# Design review: a minibinder for a molybdopterin-dependent oxidoreductase

The target is a molybdopterin-dependent oxidoreductase from an Actinomycetes bacterium, possibly a single domain of it.

Target sequence: MAELRALPATVGFGGWKNSLGNITAPREYRGAALQTLLDLVGGGSAVTVVASDGYRQDLSPDELRGLVATYRPNNGEPTDDIDGAVTPVVAYELRGGAVGQQEGGPLRIAFLSPSADQVTDSWLWVKFVSVIEVR

Starting binder: HRIILGPEKNFSLTREEILLIIAIVERFRRLRRAFPGVPLEEMLALFRRAIEARFSDPEIVEMVLSILNQADSSDNDSWKDFLASQLRPGQ

The predicted pose of the binder on its target:
């Protein structure tokens, strides 16, 4: 935790669209970019995100670069009309406070853009992050 | 390389406990589909009571609840492999 906060911070907006099509509107997160973490260990092309509950989710090289489907927050339709780029982060703050357990904290994966203009697929937003395995 | 950001929890589970957790997750998914109007938080609260009736260790209770929470956002069943890795030796 303290080590993550010592790394360069990314602040941005993100939310998700779940498998039923329900949208959680973008909210402001702060975190450490996954790429920053990869650079600390000498690079890598893909990761497995491991949660404290034993859940594991692979992220591809494209997903690590933020090249993921993005959807309009208001209707869930695909969009490429977003401000800037999508940055995957290990988020440790939500709206200026801790990421609560109900919100998948204290650490979760977030996909953030500079403005509140996109959501991404919910399965990308891994909860209860414990380990990043780098390949 | 492994980047350790949080605790790596270990449990000592019997075969019967693992099978029960699997059944609980399957029932949770069925009820989520059957009652989509019930918020996730309410469904988790109902399941907490049932899980606490079957597991006395609060760390196991929280682990099962975390699996349910995660399963709501993903079809990925990697938690099954994790549970298998927690089988008590000789069980």
């Amino acid at each position: 935790m303290a080590e993550l906060r010592a790394l360069p911070a990314t602040v941005g907006f993100g939310g998700w669209k779940n498998s039923l099509g329900n949208i959680t509107a973008p909210r402001e997160y702060r975190g450490a970019a996954l790429q920053t973490l990869l650079d600390l260990v000498g690079g890598g092309s893909a990761v497995t995100v491991v949660a404290s509950d034993g859940y594991r989710q692979d992220l591809s090289p494209d997903e690590l670069r933020g090249l993921v489907a993005t959807y309009r927050p208001n209707n869930g339709e695909p969009t490429d009309d977003i401000d800037g780029a999508v940055t995957p982060v290990v988020a440790y703050e939500l709206r200026g406070g801790a990421v609560g357990q109900q919100e998948g904290g204290p650490l979760r994966i977030a996909f953030l853009s500079p403005s509140a203009d996109q959501v991404t697929d919910s399965w990308l937003w891994v909860k209860f992050v414990s380990v990043i395995e780098v390949r | 390389h492994r980047i350790i950001l949080g605790p790596e929890k270990n449990f000592s589970l019997t075969r019967e406990e693992i099978l029960l957790i699997i059944a609980i997750v399957e029932r949770f998914r069925r009820l989520r589909r059957a009652f989509p109007g019930v918020p996730l938080e309410e469904m988790l609260a109902l399941f907490r009571r049932a899980i606490e009736a079957r597991f006395s260790d609060p760390e196991i209770v929280e682990m099962v609840l975390s699996i349910l929470n995660q399963a709501d956002s993903s079809d990925n069943d990697s938690w099954k492999d994790f549970l298998a890795s927690q089988l008590r030796p000789g069980q």

Every structure and outcome here comes from a prediction model, and no binding has been measured.

## The third helix at target D53 and K127

The first candidate carries Q70W and, versus the starting binder, is probably the weaker of the two. Q70, in the binder's third helix, hydrogen-bonds to target D53 and the backbone of target K127 while resting against Y55 and K127. Tryptophan instead lies against target Y55 and R56, bonding to the R56 backbone. The pose shifts, and binder S66 and N69 lose contacts with target F128 and K127. The ring seems too bulky for the site glutamine occupies, and the starting binder remains the parent sequence.

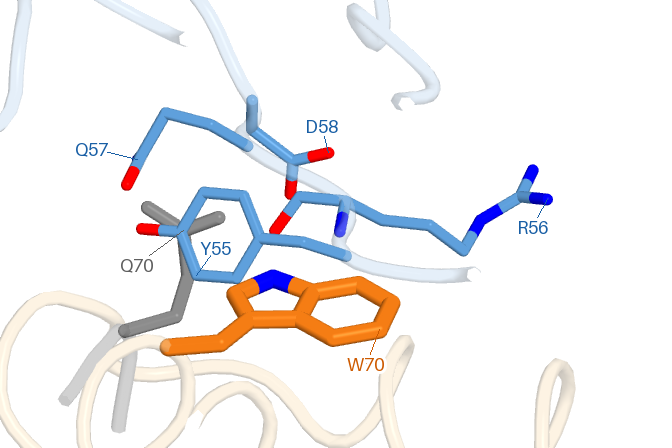
Q70W near target Y55, R56, Q57 and D58, with the old binder laid onto the new pose, the old side chain gray, the new one orange and target residues blue. The close-ups each come from a single predicted structure, whose polar contacts are dashed; a bond that most other predictions lack is treated as absent in the text.

Relative to the parent sequence, M63Y with Q70I greatly weakens the predicted association. Binder M63, in the same helix, only grazes target D53, and isoleucine cannot make the side-chain hydrogen bonds of Q70. The model finds no reliable placement for this candidate, so neither replacement can be singled out, and both are dropped.

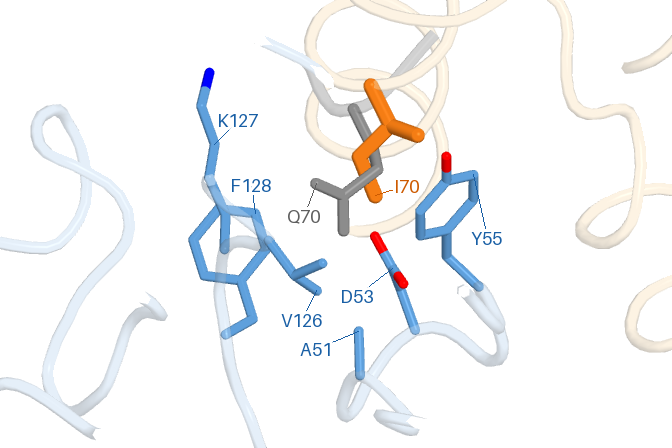
Q70I with target D53, Y55, K127 and F128.

The computed effect of P7Q with Q70E, judged against the parent sequence, is a large reduction in binding. Binder P7, in the loop after the first strand, bonds to target S130 through its backbone. Glutamate at 70 keeps the shape of glutamine but loses its hydrogen-bond donor and would bring negative charge toward target D53. That is a plausible cause, though the pose is too uncertain to check and P7Q may contribute. Neither is kept.

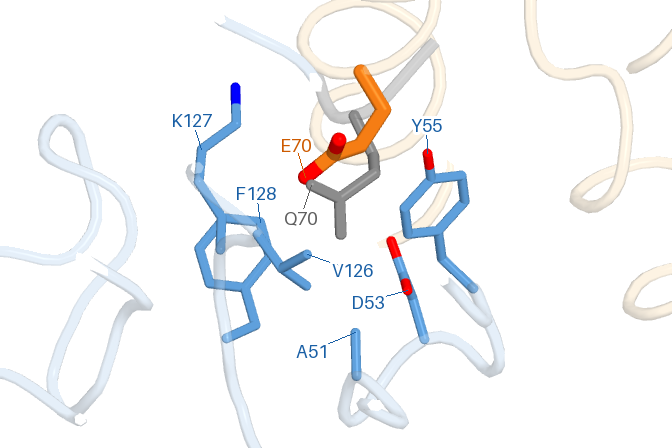
Q70E with target D53, Y55, K127 and F128.

## The tip of the first strand

With H1S, predicted affinity improves. Binder residue 1 begins the strand that pairs with the target's C-terminal strand. Histidine and serine both touch target V41 and form a backbone hydrogen bond with target V134, so the contacts do not explain the gain. S1 joins the parent sequence.

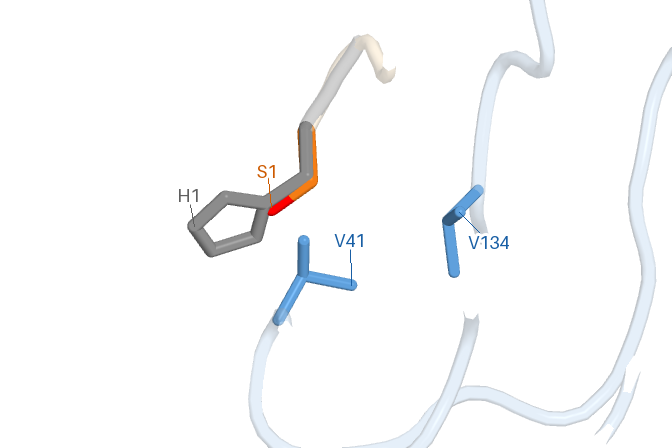
H1S beside target V41 and V134.

## The helix beside target K127

What N69R does, in the model, is sharply reduce binding. N69, in the binder's third helix, hydrogen-bonds to target K127 through both side chain and backbone, and nestles against K127 and F128. Arginine gives up these contacts and puts a positive charge near the lysine, while binder Q70 loses its bond to target D53. Repulsion probably unsettles the whole patch, and N69 stays.

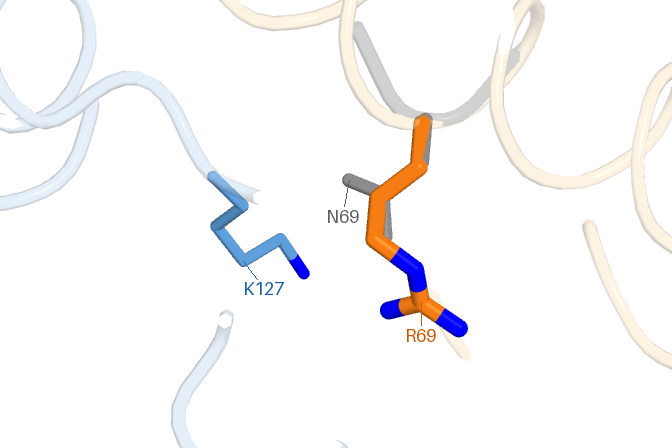
N69R near target K127, with the old binder laid onto the new pose.

## The first strand at target E133

Given R2L, the model expects diminished binding. Binder R2 lies against target V131 and forms a salt bridge with target E133. Leucine touches both but cannot pair with the charge. In the following binder loop, P7 also loses its bond to target S130 and E8 its contact with target V131. Hydrophobic contact appears a poor substitute for the salt bridge, so R2 is retained.

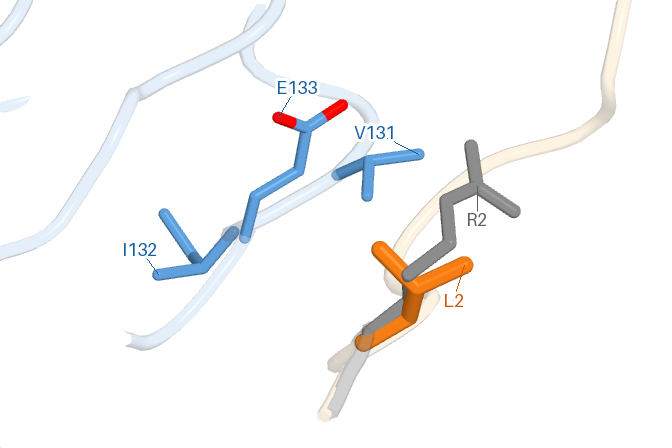
R2L across from target V131, I132 and E133.

## The loop and fourth helix along target G54 and Y55

Versus the parent sequence, the S74I candidate is predicted to be a much weaker binder. S74, in the loop after the binder's third helix, hydrogen-bonds to target Y55 and sits against it. Isoleucine keeps only the packing. Nearby, binder S73 loses its bond to target S122, and binder N76 loses its packing on target Y55 and its bond to the R56 backbone. New hydrogen bonds from binder D72 to target N18 and from binder N76 to target Y55 evidently do not compensate. The small hydroxyl side chain seems to hold this loop in place, and it stays.

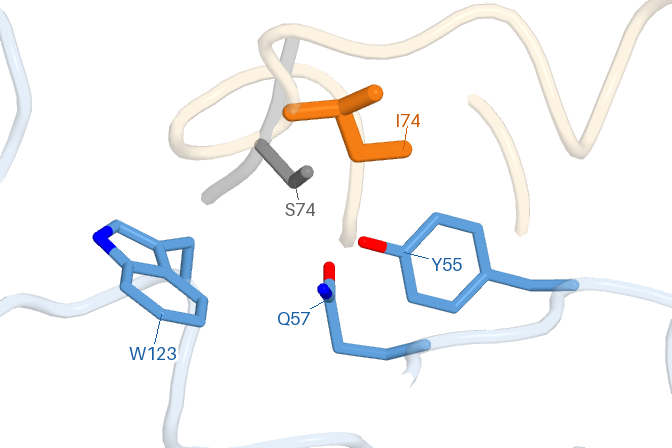
S74I with target Y55, Q57 and W123.

F82L greatly weakens the modelled association relative to the parent sequence. F82, in the binder's fourth helix, covers target D53 and G54, whereas leucine reaches only G54. Glycine leaves the target backbone exposed, and a broad, flat ring probably suits that surface better than a branched side chain. The replacement is set aside.

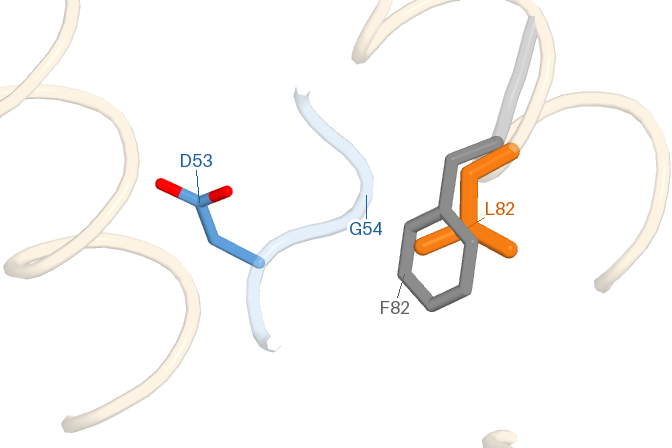
F82L over target D53 and G54.

## The first strand and its loop

The predicted effect of G6M, judged against the parent sequence, is an improvement. G6, in the loop after the binder's first strand, meets the target only through backbone hydrogen bonds to S130. Methionine keeps the backbone-to-backbone bond and adds packing against target P106, L107 and S130. The other bond from position 6 disappears, as does the one from binder P7, but filling this largely hydrophobic patch appears to be worth more. M6 is carried forward.

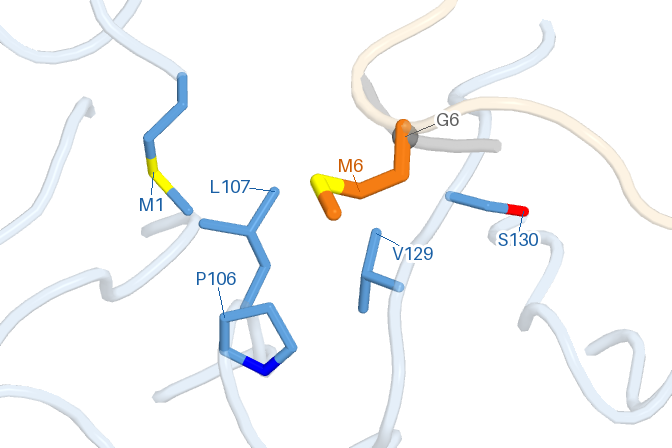
G6M with target M1, P106, L107, V129 and S130.

After I3L with I4Q, computed affinity is reduced. Binder I3 packs among target L37, V41, I132 and V134. Leucine keeps the backbone bond to I132, but its packing narrows to L37 and V41. Binder position 4 only brushes target S130 and V131 with either side chain, and binder E8 loses touch with V131. Poorer packing or glutamine's lower preference for strands could be responsible. The parent sequence is unchanged.

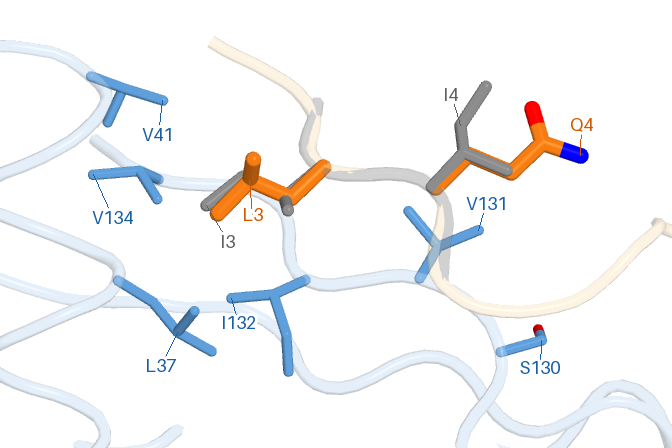
I3L and I4Q near target L37, V41, S130, V131, I132 and V134.

What I3R with E8D does is cut predicted binding severely. Arginine would push a charge into the hydrophobic site of binder I3, while aspartate shortens the loop side chain that rests on target V131. The charge is the likelier problem, but the model gives no dependable pose and the replacements are not tested separately. Both are discarded.

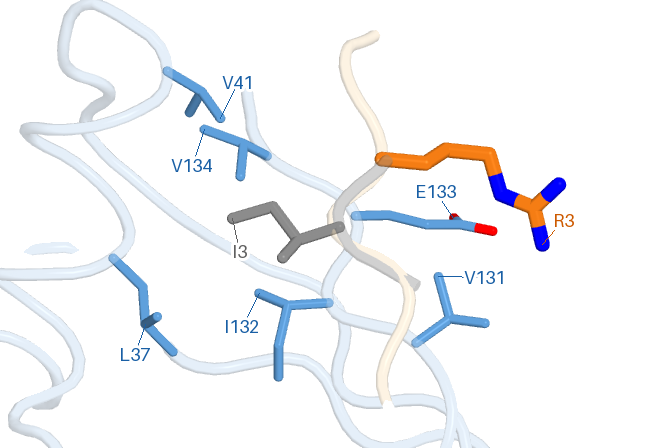
I3R with target L37, V41, I132 and V134.

## The helices around target D53

Given S66L with Q70L, the model expects greatly diminished binding. Binder S66 sits close against target D53 and F128, where leucine may be crowded, and leucine at 70 cannot reproduce glutamine's hydrogen bonds. No trustworthy pose emerges to tell these effects apart, and the pair is dropped.

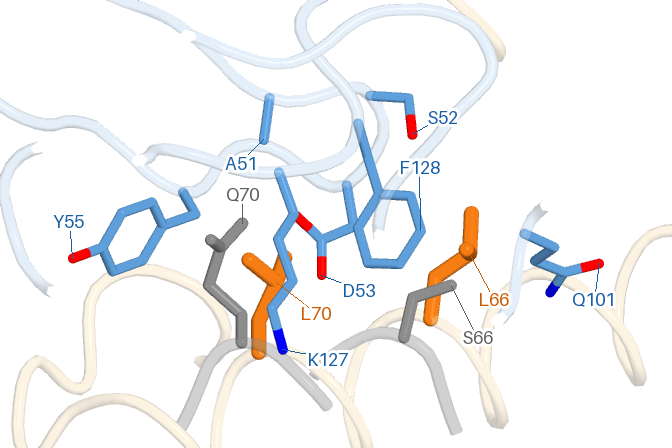
S66L and Q70L near target D53, Y55, K127 and F128.

Versus the parent sequence, the W79Y candidate is probably about as good a binder. W79, in the binder's fourth helix, skims target D53, G54 and Y55, and tyrosine skims only D53 and G54. So marginal a contact apparently accepts either ring. With no gain, W79 stays.

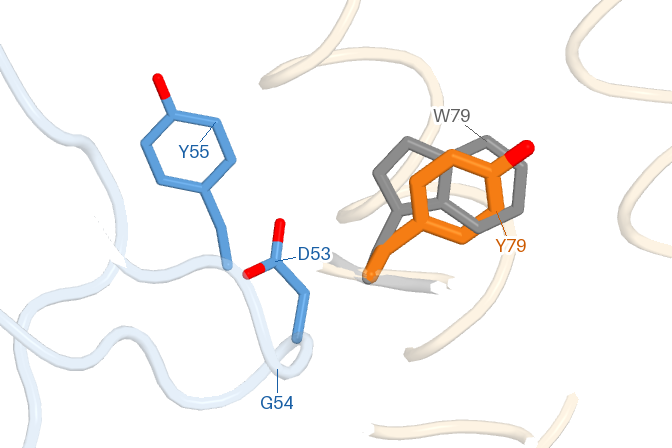
W79Y beside target D53, G54 and Y55.

## The first strand and third helix together

Relative to the parent sequence, S1H with I67P greatly weakens the computed association. S1H restores the histidine that fared less well earlier, again with unchanged contacts. Binder I67 rests on target D53, while proline makes no stable contact and probably distorts the third helix. Binder N69, Q70 and S73 lose interactions with target F128, D53 and S122, respectively. Binder S66 gains a bond to target D53, but binder R2 comes near the like charge of target R56. The spread of these changes points to proline, although it is not tested alone. Neither replacement is kept.

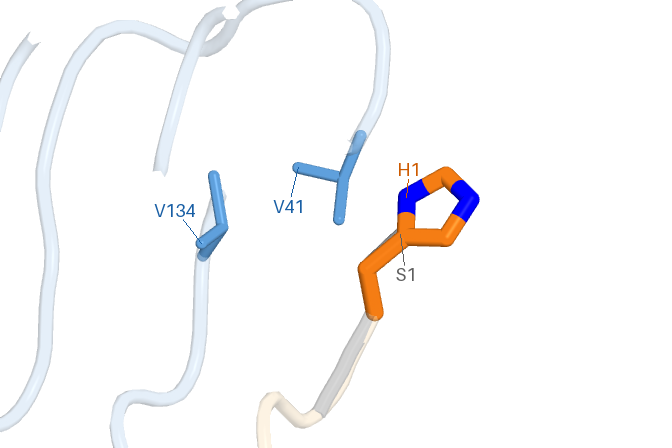
S1H beside target V41 and V134.

The modelled effect of I3L with M63L, judged against the parent sequence, is an improvement. Binder L3 packs against target L37, V41 and I132 and keeps the backbone bond to I132, though it loses V134. Binder L63 settles onto target D53, which methionine only grazed. Binder S66 leaves D53, and binder N69 gains a hydrogen bond to the backbone of target Q102. Since I3L also appears in a less successful pair, M63L may supply the gain, but neither is isolated. Both enter the parent sequence.

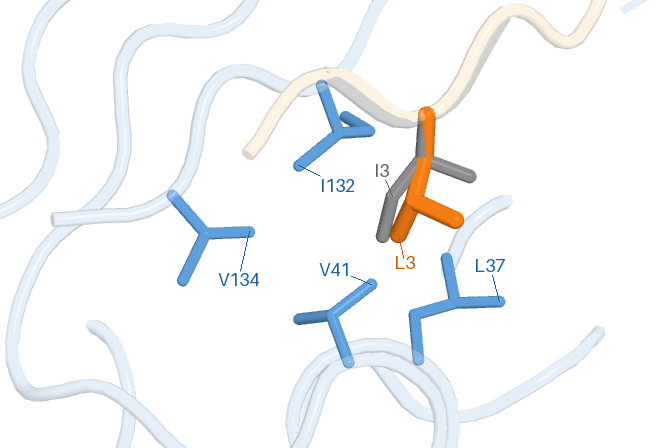
I3L among target L37, V41, I132 and V134.

## The fourth helix at target G54

With F82A, predicted affinity is greatly reduced. Like leucine, alanine touches target G54 but not D53. Binder I67 also loses target D53, and binder N76 and S78 lose contacts with target R56. Gains elsewhere, from binder M6, E41 and Q70 to target S130, Q102 and F128, respectively, do not make up for this. Both smaller side chains suggest that the ring braces this side of the interface, and F82 stays.

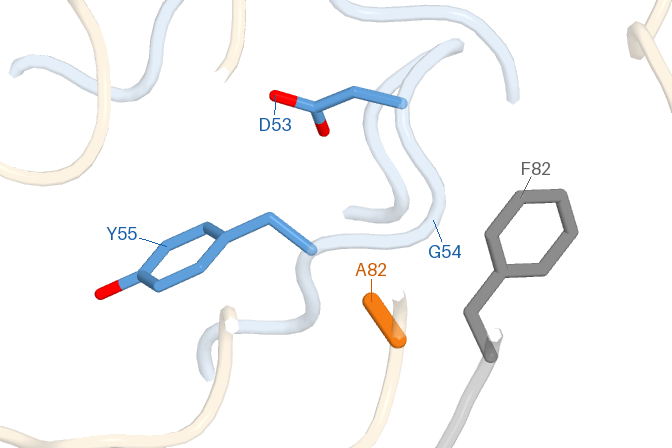
F82A near target D53, G54 and Y55.

## What the target wants from a binder

The best design carries H1S, I3L, G6M and M63L. It has a confidently modelled interface and is predicted to bind far better than the starting binder.

Final binder: SRLILMPEKNFSLTREEILLIIAIVERFRRLRRAFPGVPLEEMLALFRRAIEARFSDPEIVELVLSILNQADSSDNDSWKDFLASQLRPGQ

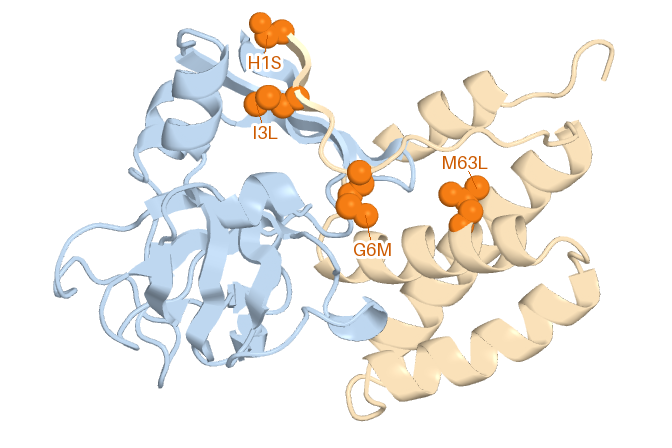
The final complex, with the target pale blue, the binder pale orange and side chains that differ from the start as orange spheres.

The predictions favor a binder strand paired through its backbone with target S130, I132 and V134. Along it, they prefer serine to histidine at binder position 1, arginine at 2 opposite target E133, and an aliphatic side chain at 3 against target L37 and V41. Just beyond, methionine at 6 reaches target P106 and L107.

On the helical side, they favor polar side chains that fit closely: binder N69 at target K127, Q70 between target D53 and K127, and S74 at target Y55. Binder F82 supplies a flat ring over target D53 and G54, with L63 and I67 also resting on D53. Position 79 tolerates tryptophan or tyrosine.

The predictions argue against positive charge beside target K127, hydrophobic replacements at binder positions 2, 70 and 74, and shrinking F82. Charge at binder positions 3 or 70, leucine at 66 and proline at 67 also look unfavorable, though that evidence comes only from paired replacements.